# Fitting a Nanobody to a Surface of Charges and Rings

The site on this target, a bacterial plasmid stabilization system protein, posed a mixed chemical problem. Its strands and loops carried aromatic and aliphatic side chains among acidic and basic ones. Covering nonpolar surface is generally favorable, but burying a charge is costly unless a partner replaces the displaced water.

Target sequence: MNLEKNWELKIDPGVYKDLSKIPKNYATKIWDAISYFSNSPYSGDIEKIKGEVNLWRRRVGVYRIFYEIYPKVNFIHILWIERRSSKTY

Starting nanobody sequence: EVQLVESGGGLVQAGGSLRLFCAASGFTYDDYYDSWLRQAPGKRREWVALILVDGTTAYADSVKDRFTISRDNAKNTVSLQMNSLKPEDTAIYFCARTRKYTRDNYGNTEMYWGQGTQVTVSS

Computed backbone of the complex, before any changes:
Amino acid sequence: MNLEKNWELKIDPGVYKDLSKIPKNYATKIWDAISYFSNSPYSGDIEKIKGEVNLWRRRVGVYRIFYEIYPKVNFIHILWIERRSSKTY
Amino acid sequence: EVQLVESGGGLVQAGGSLRLFCAASGFTYDDYYDSWLRQAPGKRREWVALILVDGTTAYADSVKDRFTISRDNAKNTVSLQMNSLKPEDTAIYFCARTRKYTRDNYGNTEMYWGQGTQVTVSS
Repeated sequence: MNLEKNWELKIDPGVYKDLSKIPKNYATKIWDAISYFSNSPYSGDIEKIKGEVNLWRRRVGVYRIFYEIYPKVNFIHILWIERRSSKTY
Repeated sequence: EVQLVESGGGLVQAGGSLRLFCAASGFTYDDYYDSWLRQAPGKRREWVALILVDGTTAYADSVKDRFTISRDNAKNTVSLQMNSLKPEDTAIYFCARTRKYTRDNYGNTEMYWGQGTQVTVSS
């Protein structure tokens, strides 16, 4: 049963590198969220980034997944992951 | 100076084919994606297809299986092969190049458009 759009999901190679630096329990939760994007990129704790065209973020605990959505071509590109408090400025 | 120049448009009968080309020059970044969009008279510009540097592609449902986007990295060109054309495909077709977002560049992302090339499909 396919009640949603058939989304094409691309994961940037840098995401795998980002996940390798994250504690295993959090990385698993982030990966589960990413794996679900092809079903619905609009679910979860999400926010479109103001001032950007197609950039979004989704919160998973203290981490944020950054991605693009192109609805007209059914395309989602997962770009990077970062921790909310990892930057000093 | 960055530049995108479309070509290959024209008049074609329904059921026919056309191949559009987009020549890119002057760009200094190497991580981007290319797109074709189109704008019919009185309509909004809409995405038709996109292609990433690694060859990943995506298409609008209305053109899927009829149009093929491709890149020639050596020539820095993007093309759109359009088969089984329909009158509703009549539009100005634009190519665009968009710098890929990264954690280091968002807020400074650049998108450039060409001048467009007219495609007219007669019944």

The structures and effects on binding described here were computed, so they are plausible estimates and not measurements. In each trial, a script made substitutions in the incumbent, the best design so far. All substitutions refer to the binder, whose variable loops are CDR1, CDR2 and CDR3, and numbering is sequential along each chain.

## 1. L50R + Y101R

After L50R + Y101R, the binder was predicted to bind far more loosely. In the incumbent, Leu50 in CDR2 lay against target Tyr70, Val73 and Phe75, while binder Tyr101 in CDR3 rested on target Leu55 and Trp80 and hydrogen-bonded to Glu52. The variant could not be placed reliably. Charges may have suited these nonpolar surroundings poorly, but neither substitution was isolated.

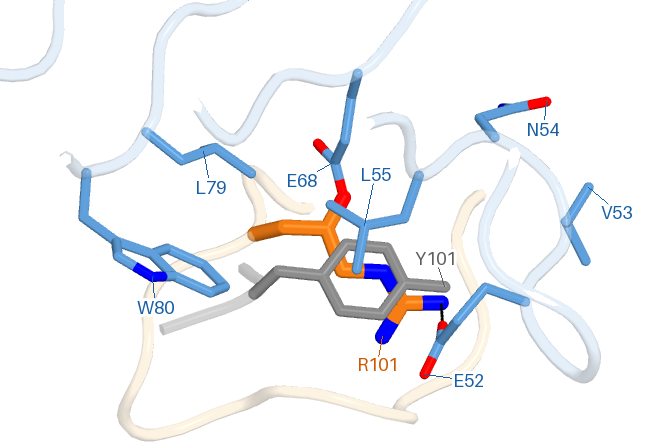
Y101R, with the old side chain gray, the new one orange, and target residues including Glu52, Leu55 and Trp80 blue. Dashes in these pictures mark polar contacts in a single prediction; the text goes by what most predictions agree on, which may be fewer bonds.

## 2. L50F + L52Q

For L50F + L52Q, modelled binding showed a large loss relative to the incumbent. These CDR2 leucines had shared target Phe75, with binder Leu52 also reaching target Lys10. No dependable complex emerged, so either added bulk or added polarity could have been responsible.

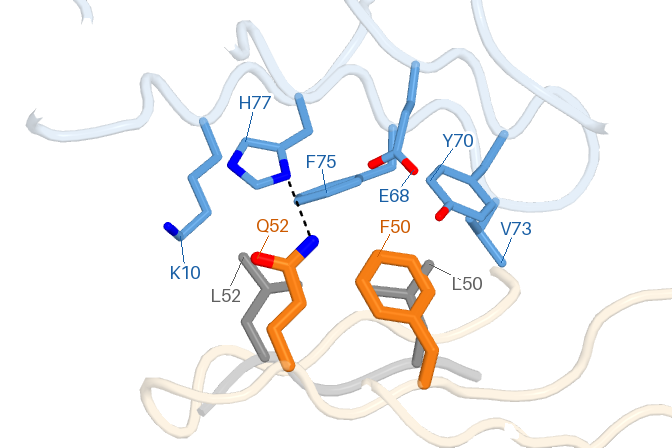
L50F + L52Q with target Lys10, Tyr70, Val73 and Phe75.

## 3. D54Y

Taken alone, D54Y was expected to weaken binding greatly. Binder Asp54 in CDR2 had formed a salt bridge with target Lys10, which a neutral tyrosine cannot reproduce. The variant's position on the target was uncertain, leaving the lost charge and the larger ring as possible causes.

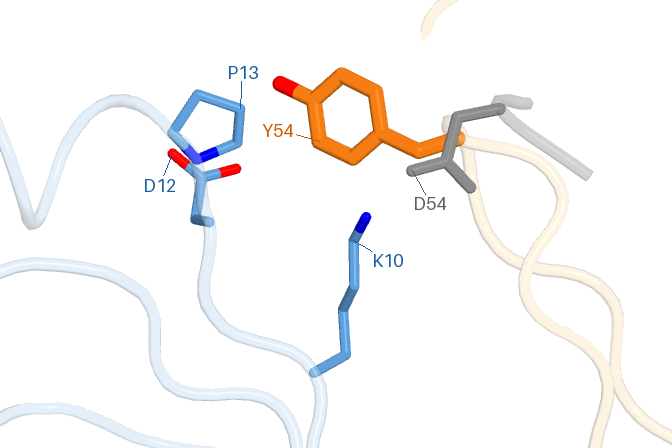
D54Y laid onto the incumbent's pose, with target Lys10, Asp12 and Pro13.

## 4. T57E + R103G

After T57E + R103G, predicted binding was far looser. Binder Thr57 in CDR2 had made no lasting contact, whereas Arg103 in CDR3 had paired with target Asp18, lain against Trp80 and hydrogen-bonded to the Ile81 backbone. Losing the arginine seemed the likelier cause, although the substitutions came together and gave no reliable pose.

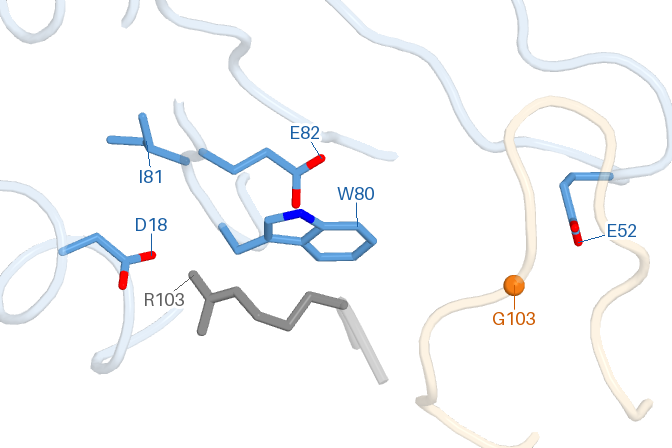
R103G laid onto the incumbent's pose, with target Asp18, Trp80 and Ile81.

## 5. L52H

Binding computed for L52H showed a loss relative to the incumbent. The histidine still met target Lys10 but lost leucine's contact with target Phe75. Binder Tyr33 shifted its packing from target Tyr70 to Phe75, and binder Asp31 approached the like charge of target Asp12. An aliphatic side chain probably covered Phe75 better than a polar ring could.

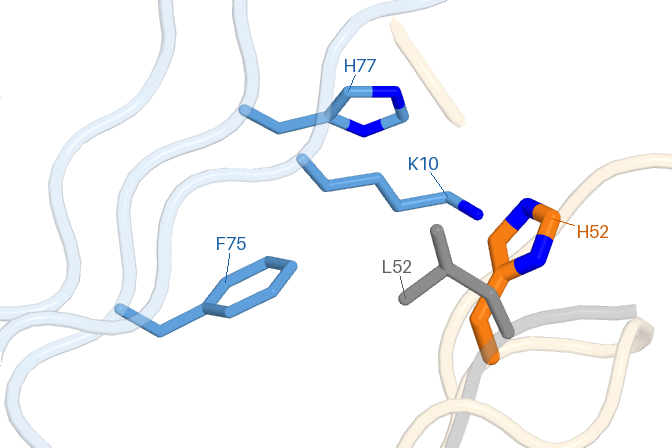
L52H with target Lys10, Phe75 and His77.

## 6. Y33F

On its own, Y33F was predicted to loosen binding. Binder Tyr33 in CDR1 had hydrogen-bonded to target Glu68 and Tyr70. Phenylalanine preserved the packing on Tyr70 but lost those bonds, suggesting that the hydroxyl mattered. A new contact between binder Tyr101 and target Leu79 apparently did not compensate.

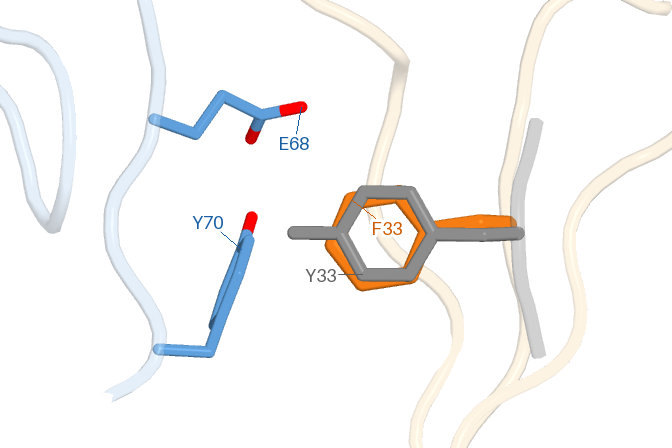
Y33F with target Glu68 and Tyr70.

## 7. E110P + M111E

After E110P + M111E, the binder was expected to bind more loosely. Neither CDR3 residue had held a steady contact. The proline made none either, the new glutamate only grazed target Val53, and binder Tyr101 gained packing on target Leu79. These contacts did not explain the loss.

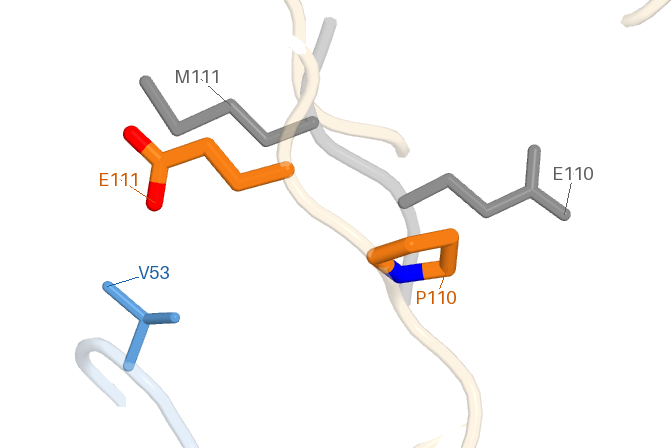
E110P + M111E with target Val53.

## 8. Y59L + G107L

For Y59L + G107L, modelled binding was about level with the incumbent. Binder position 59 in CDR2 only brushed the target with either side chain. In CDR3, the backbone hydrogen bond from Gly107 to target Glu52 gave way to a glancing contact. Binder Tyr101 replaced Lys100 against target Leu79, and binder Tyr106 reached target Phe66. Gains and losses may have cancelled, and the starting design remained the incumbent.

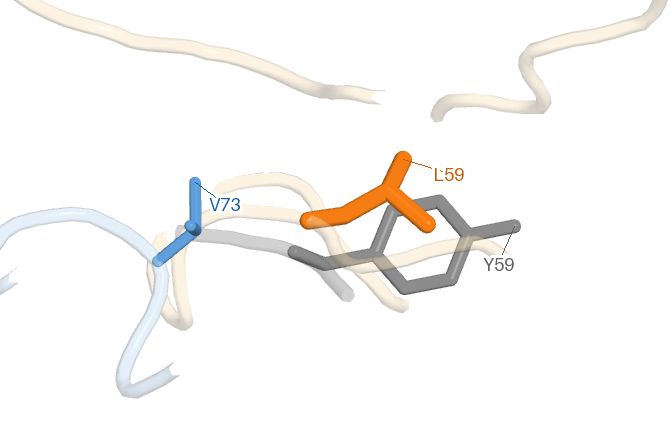
Y59L with target Val73.

## 9. Y33H + T98R

Taken together, Y33H + T98R were predicted to tighten binding, and the variant became the incumbent. Binder Thr98 in CDR3 had lacked a steady partner, but arginine formed a salt bridge with target Glu68 and a hydrogen bond to Tyr70. Binder His33 only skimmed those residues, and binder Asp61 lost its hydrogen bond to target Asn74. The long, positive arginine plausibly took over the tyrosine's polar role, although the trial did not separate the substitutions.

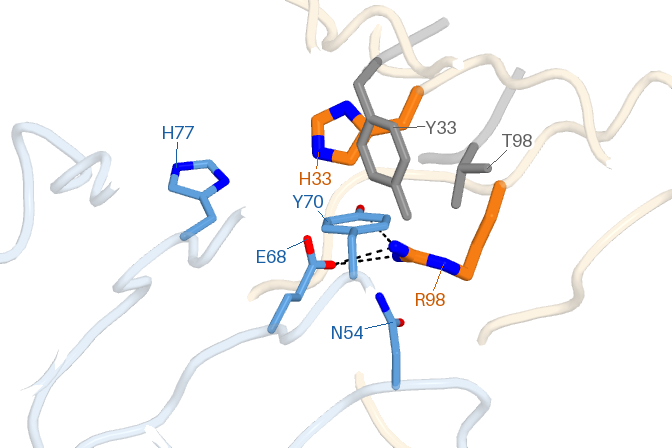
Y33H + T98R with target Asn54, Glu68, Tyr70 and His77.

## 10. D104E

After D104E, predicted binding was tighter, and the substitution was carried forward. Neither acid at this CDR3 position made steady contact with the target. However, the backbones of binder Asn108 and Thr109 gained hydrogen bonds to target Glu52, and binder Tyr101 bonded to target Asn54. The longer side chain may have acted indirectly, by altering how the loop settled.

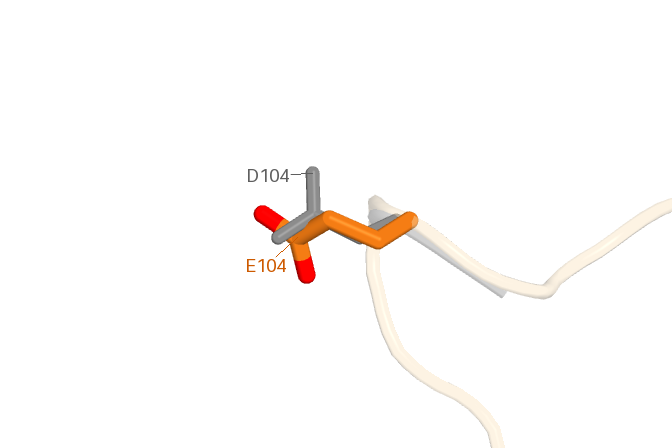
D104E, with no target residue near enough to be drawn.

## 11. L52I + G107E

Binding computed for L52I + G107E roughly matched the incumbent, which was retained. Binder Ile52 kept the contact with target Phe75 but not Lys10, consistent with an aliphatic group being useful chiefly against the ring. Binder Glu107 and Asn108 no longer offered backbone hydrogen bonds to target Glu52, while binder Ala58 regained target Val73. The contacts left unclear why the losses cost so little.

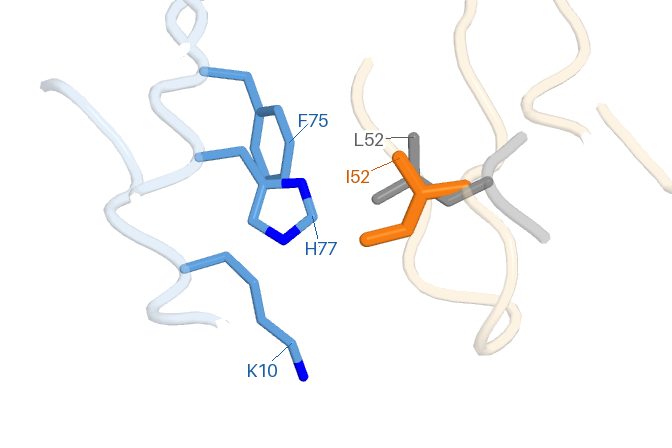
L52I with target Lys10, Phe75 and His77.

## 12. L50F + R98N

The L50F + R98N variant was expected to bind less tightly than the incumbent. Binder Phe50 covered target Tyr70, Val73 and Phe75, as leucine had. The short, neutral Asn98 lost the salt bridge to target Glu68, and the backbone of binder Thr109 released target Glu52. The missing charge pair offered the simplest explanation, though a cost from phenylalanine could not be excluded.

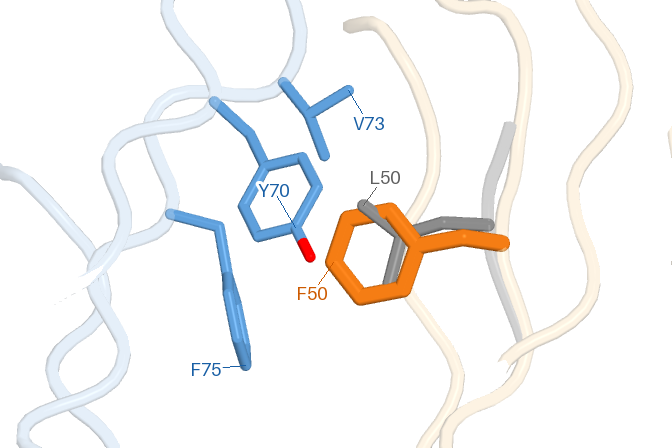
L50F with target Tyr70, Val73 and Phe75.

## 13. H33Y + V53A

After H33Y + V53A, the binder was predicted to bind more tightly and became the incumbent. Where histidine had made only faint contact, the restored Tyr33 packed against target Glu68 and hydrogen-bonded to it and to His77. Binder position 53 in CDR2 had no steady contact before or after, but neighboring Leu52 gained packing on target His77. The result fitted the earlier evidence for the tyrosine hydroxyl, without ruling out an indirect contribution from alanine.

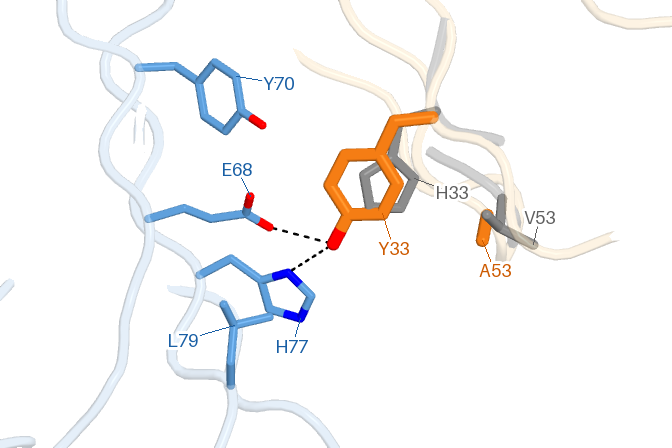
H33Y + V53A with target Glu68, Tyr70, His77 and Leu79.

## 14. R98F + M111F

For R98F + M111F, modelled binding fell below that of the incumbent. Binder Phe98 lay against target Tyr70, and binder Phe111 reached target Val53, which methionine had not steadily touched. Gone were arginine's salt bridge to target Glu68 and its hydrogen bond to Tyr70. Added nonpolar contact apparently could not replace those polar interactions.

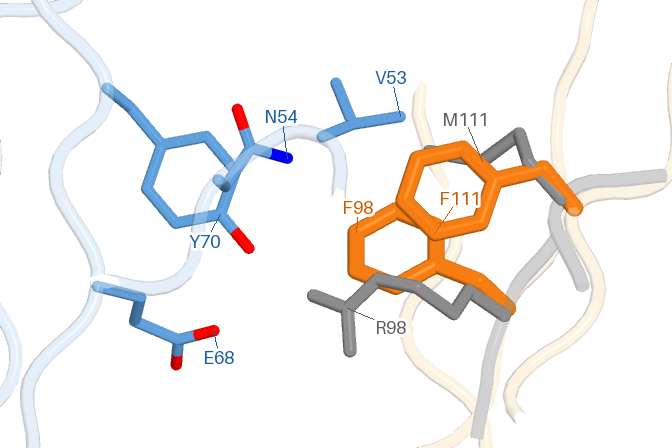
R98F + M111F with target Val53, Asn54, Glu68 and Tyr70.

## 15. R98L + Y101F

Taken together, R98L + Y101F were expected to weaken binding greatly. Binder Leu98 scarcely reached target Glu68 and Tyr70, the arginine's partners. Binder Phe101 retained most of tyrosine's packing but lost its hydrogen bonds to the backbone of target Val53 and Asn54. Each substitution removed polar interactions, so each may have contributed.

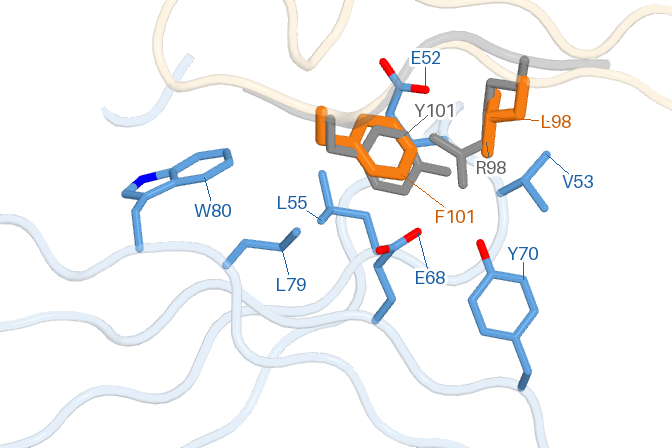
R98L + Y101F with target Glu52, Val53, Glu68, Tyr70 and Trp80.

## 16. L50R + R98S

After L50R + R98S, predicted binding was far looser. Binder Ser98 made no lasting contact, while Arg50 took over the salt bridge to target Glu68 and the hydrogen bond to Tyr70. However, leucine's packing on target Phe75 disappeared, as did the bond from binder Tyr33 to target His77. Supplying the same charge from another position evidently did not suffice, perhaps because it sacrificed nonpolar cover and disturbed its neighbors.

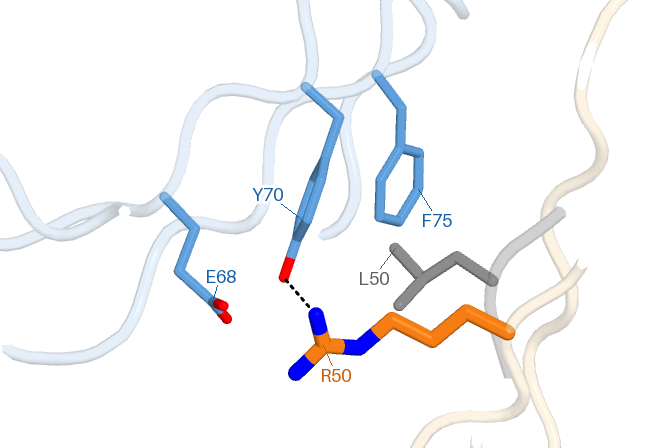
L50R with target Glu68, Tyr70 and Phe75.

## The resulting design

The best design was the incumbent from trial 13, predicted to bind far better than the start. It carried V53A + T98R + D104E, position 33 having returned to tyrosine.

Final sequence: EVQLVESGGGLVQAGGSLRLFCAASGFTYDDYYDSWLRQAPGKRREWVALILADGTTAYADSVKDRFTISRDNAKNTVSLQMNSLKPEDTAIYFCARRRKYTRENYGNTEMYWGQGTQVTVSS

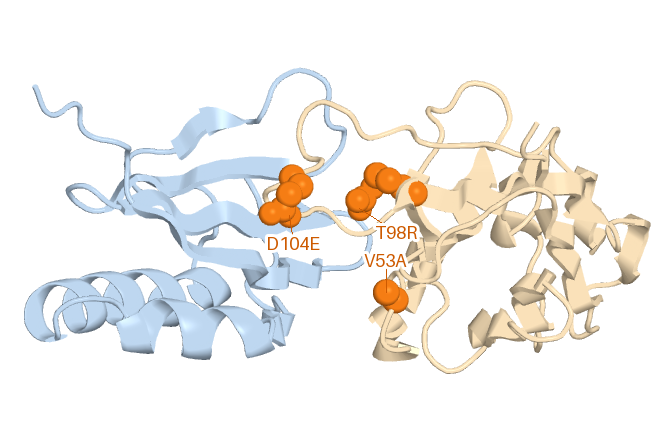
The final complex, with the target pale blue, the binder pale orange and the side chains that differ from the start as orange spheres.

## What the target wants from a binder

The predictions favored polar partners for target Glu68, with arginine at binder position 98 and tyrosine at 33. Beside them, they favored aliphatic side chains at binder positions 50 and 52 to cover target Tyr70 and Phe75. In CDR3, binder Tyr101 and Tyr106 covered target Leu55 and Trp80, with Tyr101 also bonding to the target backbone, while the backbone of binder residues 107 to 109 engaged target Glu52. Glutamate was preferred to aspartate at binder position 104 despite making no steady contact.

Complementary charges completed the favored interface: binder Asp54, Lys100, Arg103 and framework Glu46 paired with target Lys10, Asp12, Asp18 and Lys72, respectively.

The predictions disfavored removing the hydroxyl of binder Tyr33, placing histidine at 52 or exchanging Asp54 for tyrosine. Every variant that replaced binder Leu50, Arg98, Tyr101 or Arg103 also fared worse, although that evidence came from paired substitutions. Overall, they favored keeping the target's rings covered and its charges paired, without trading one for the other.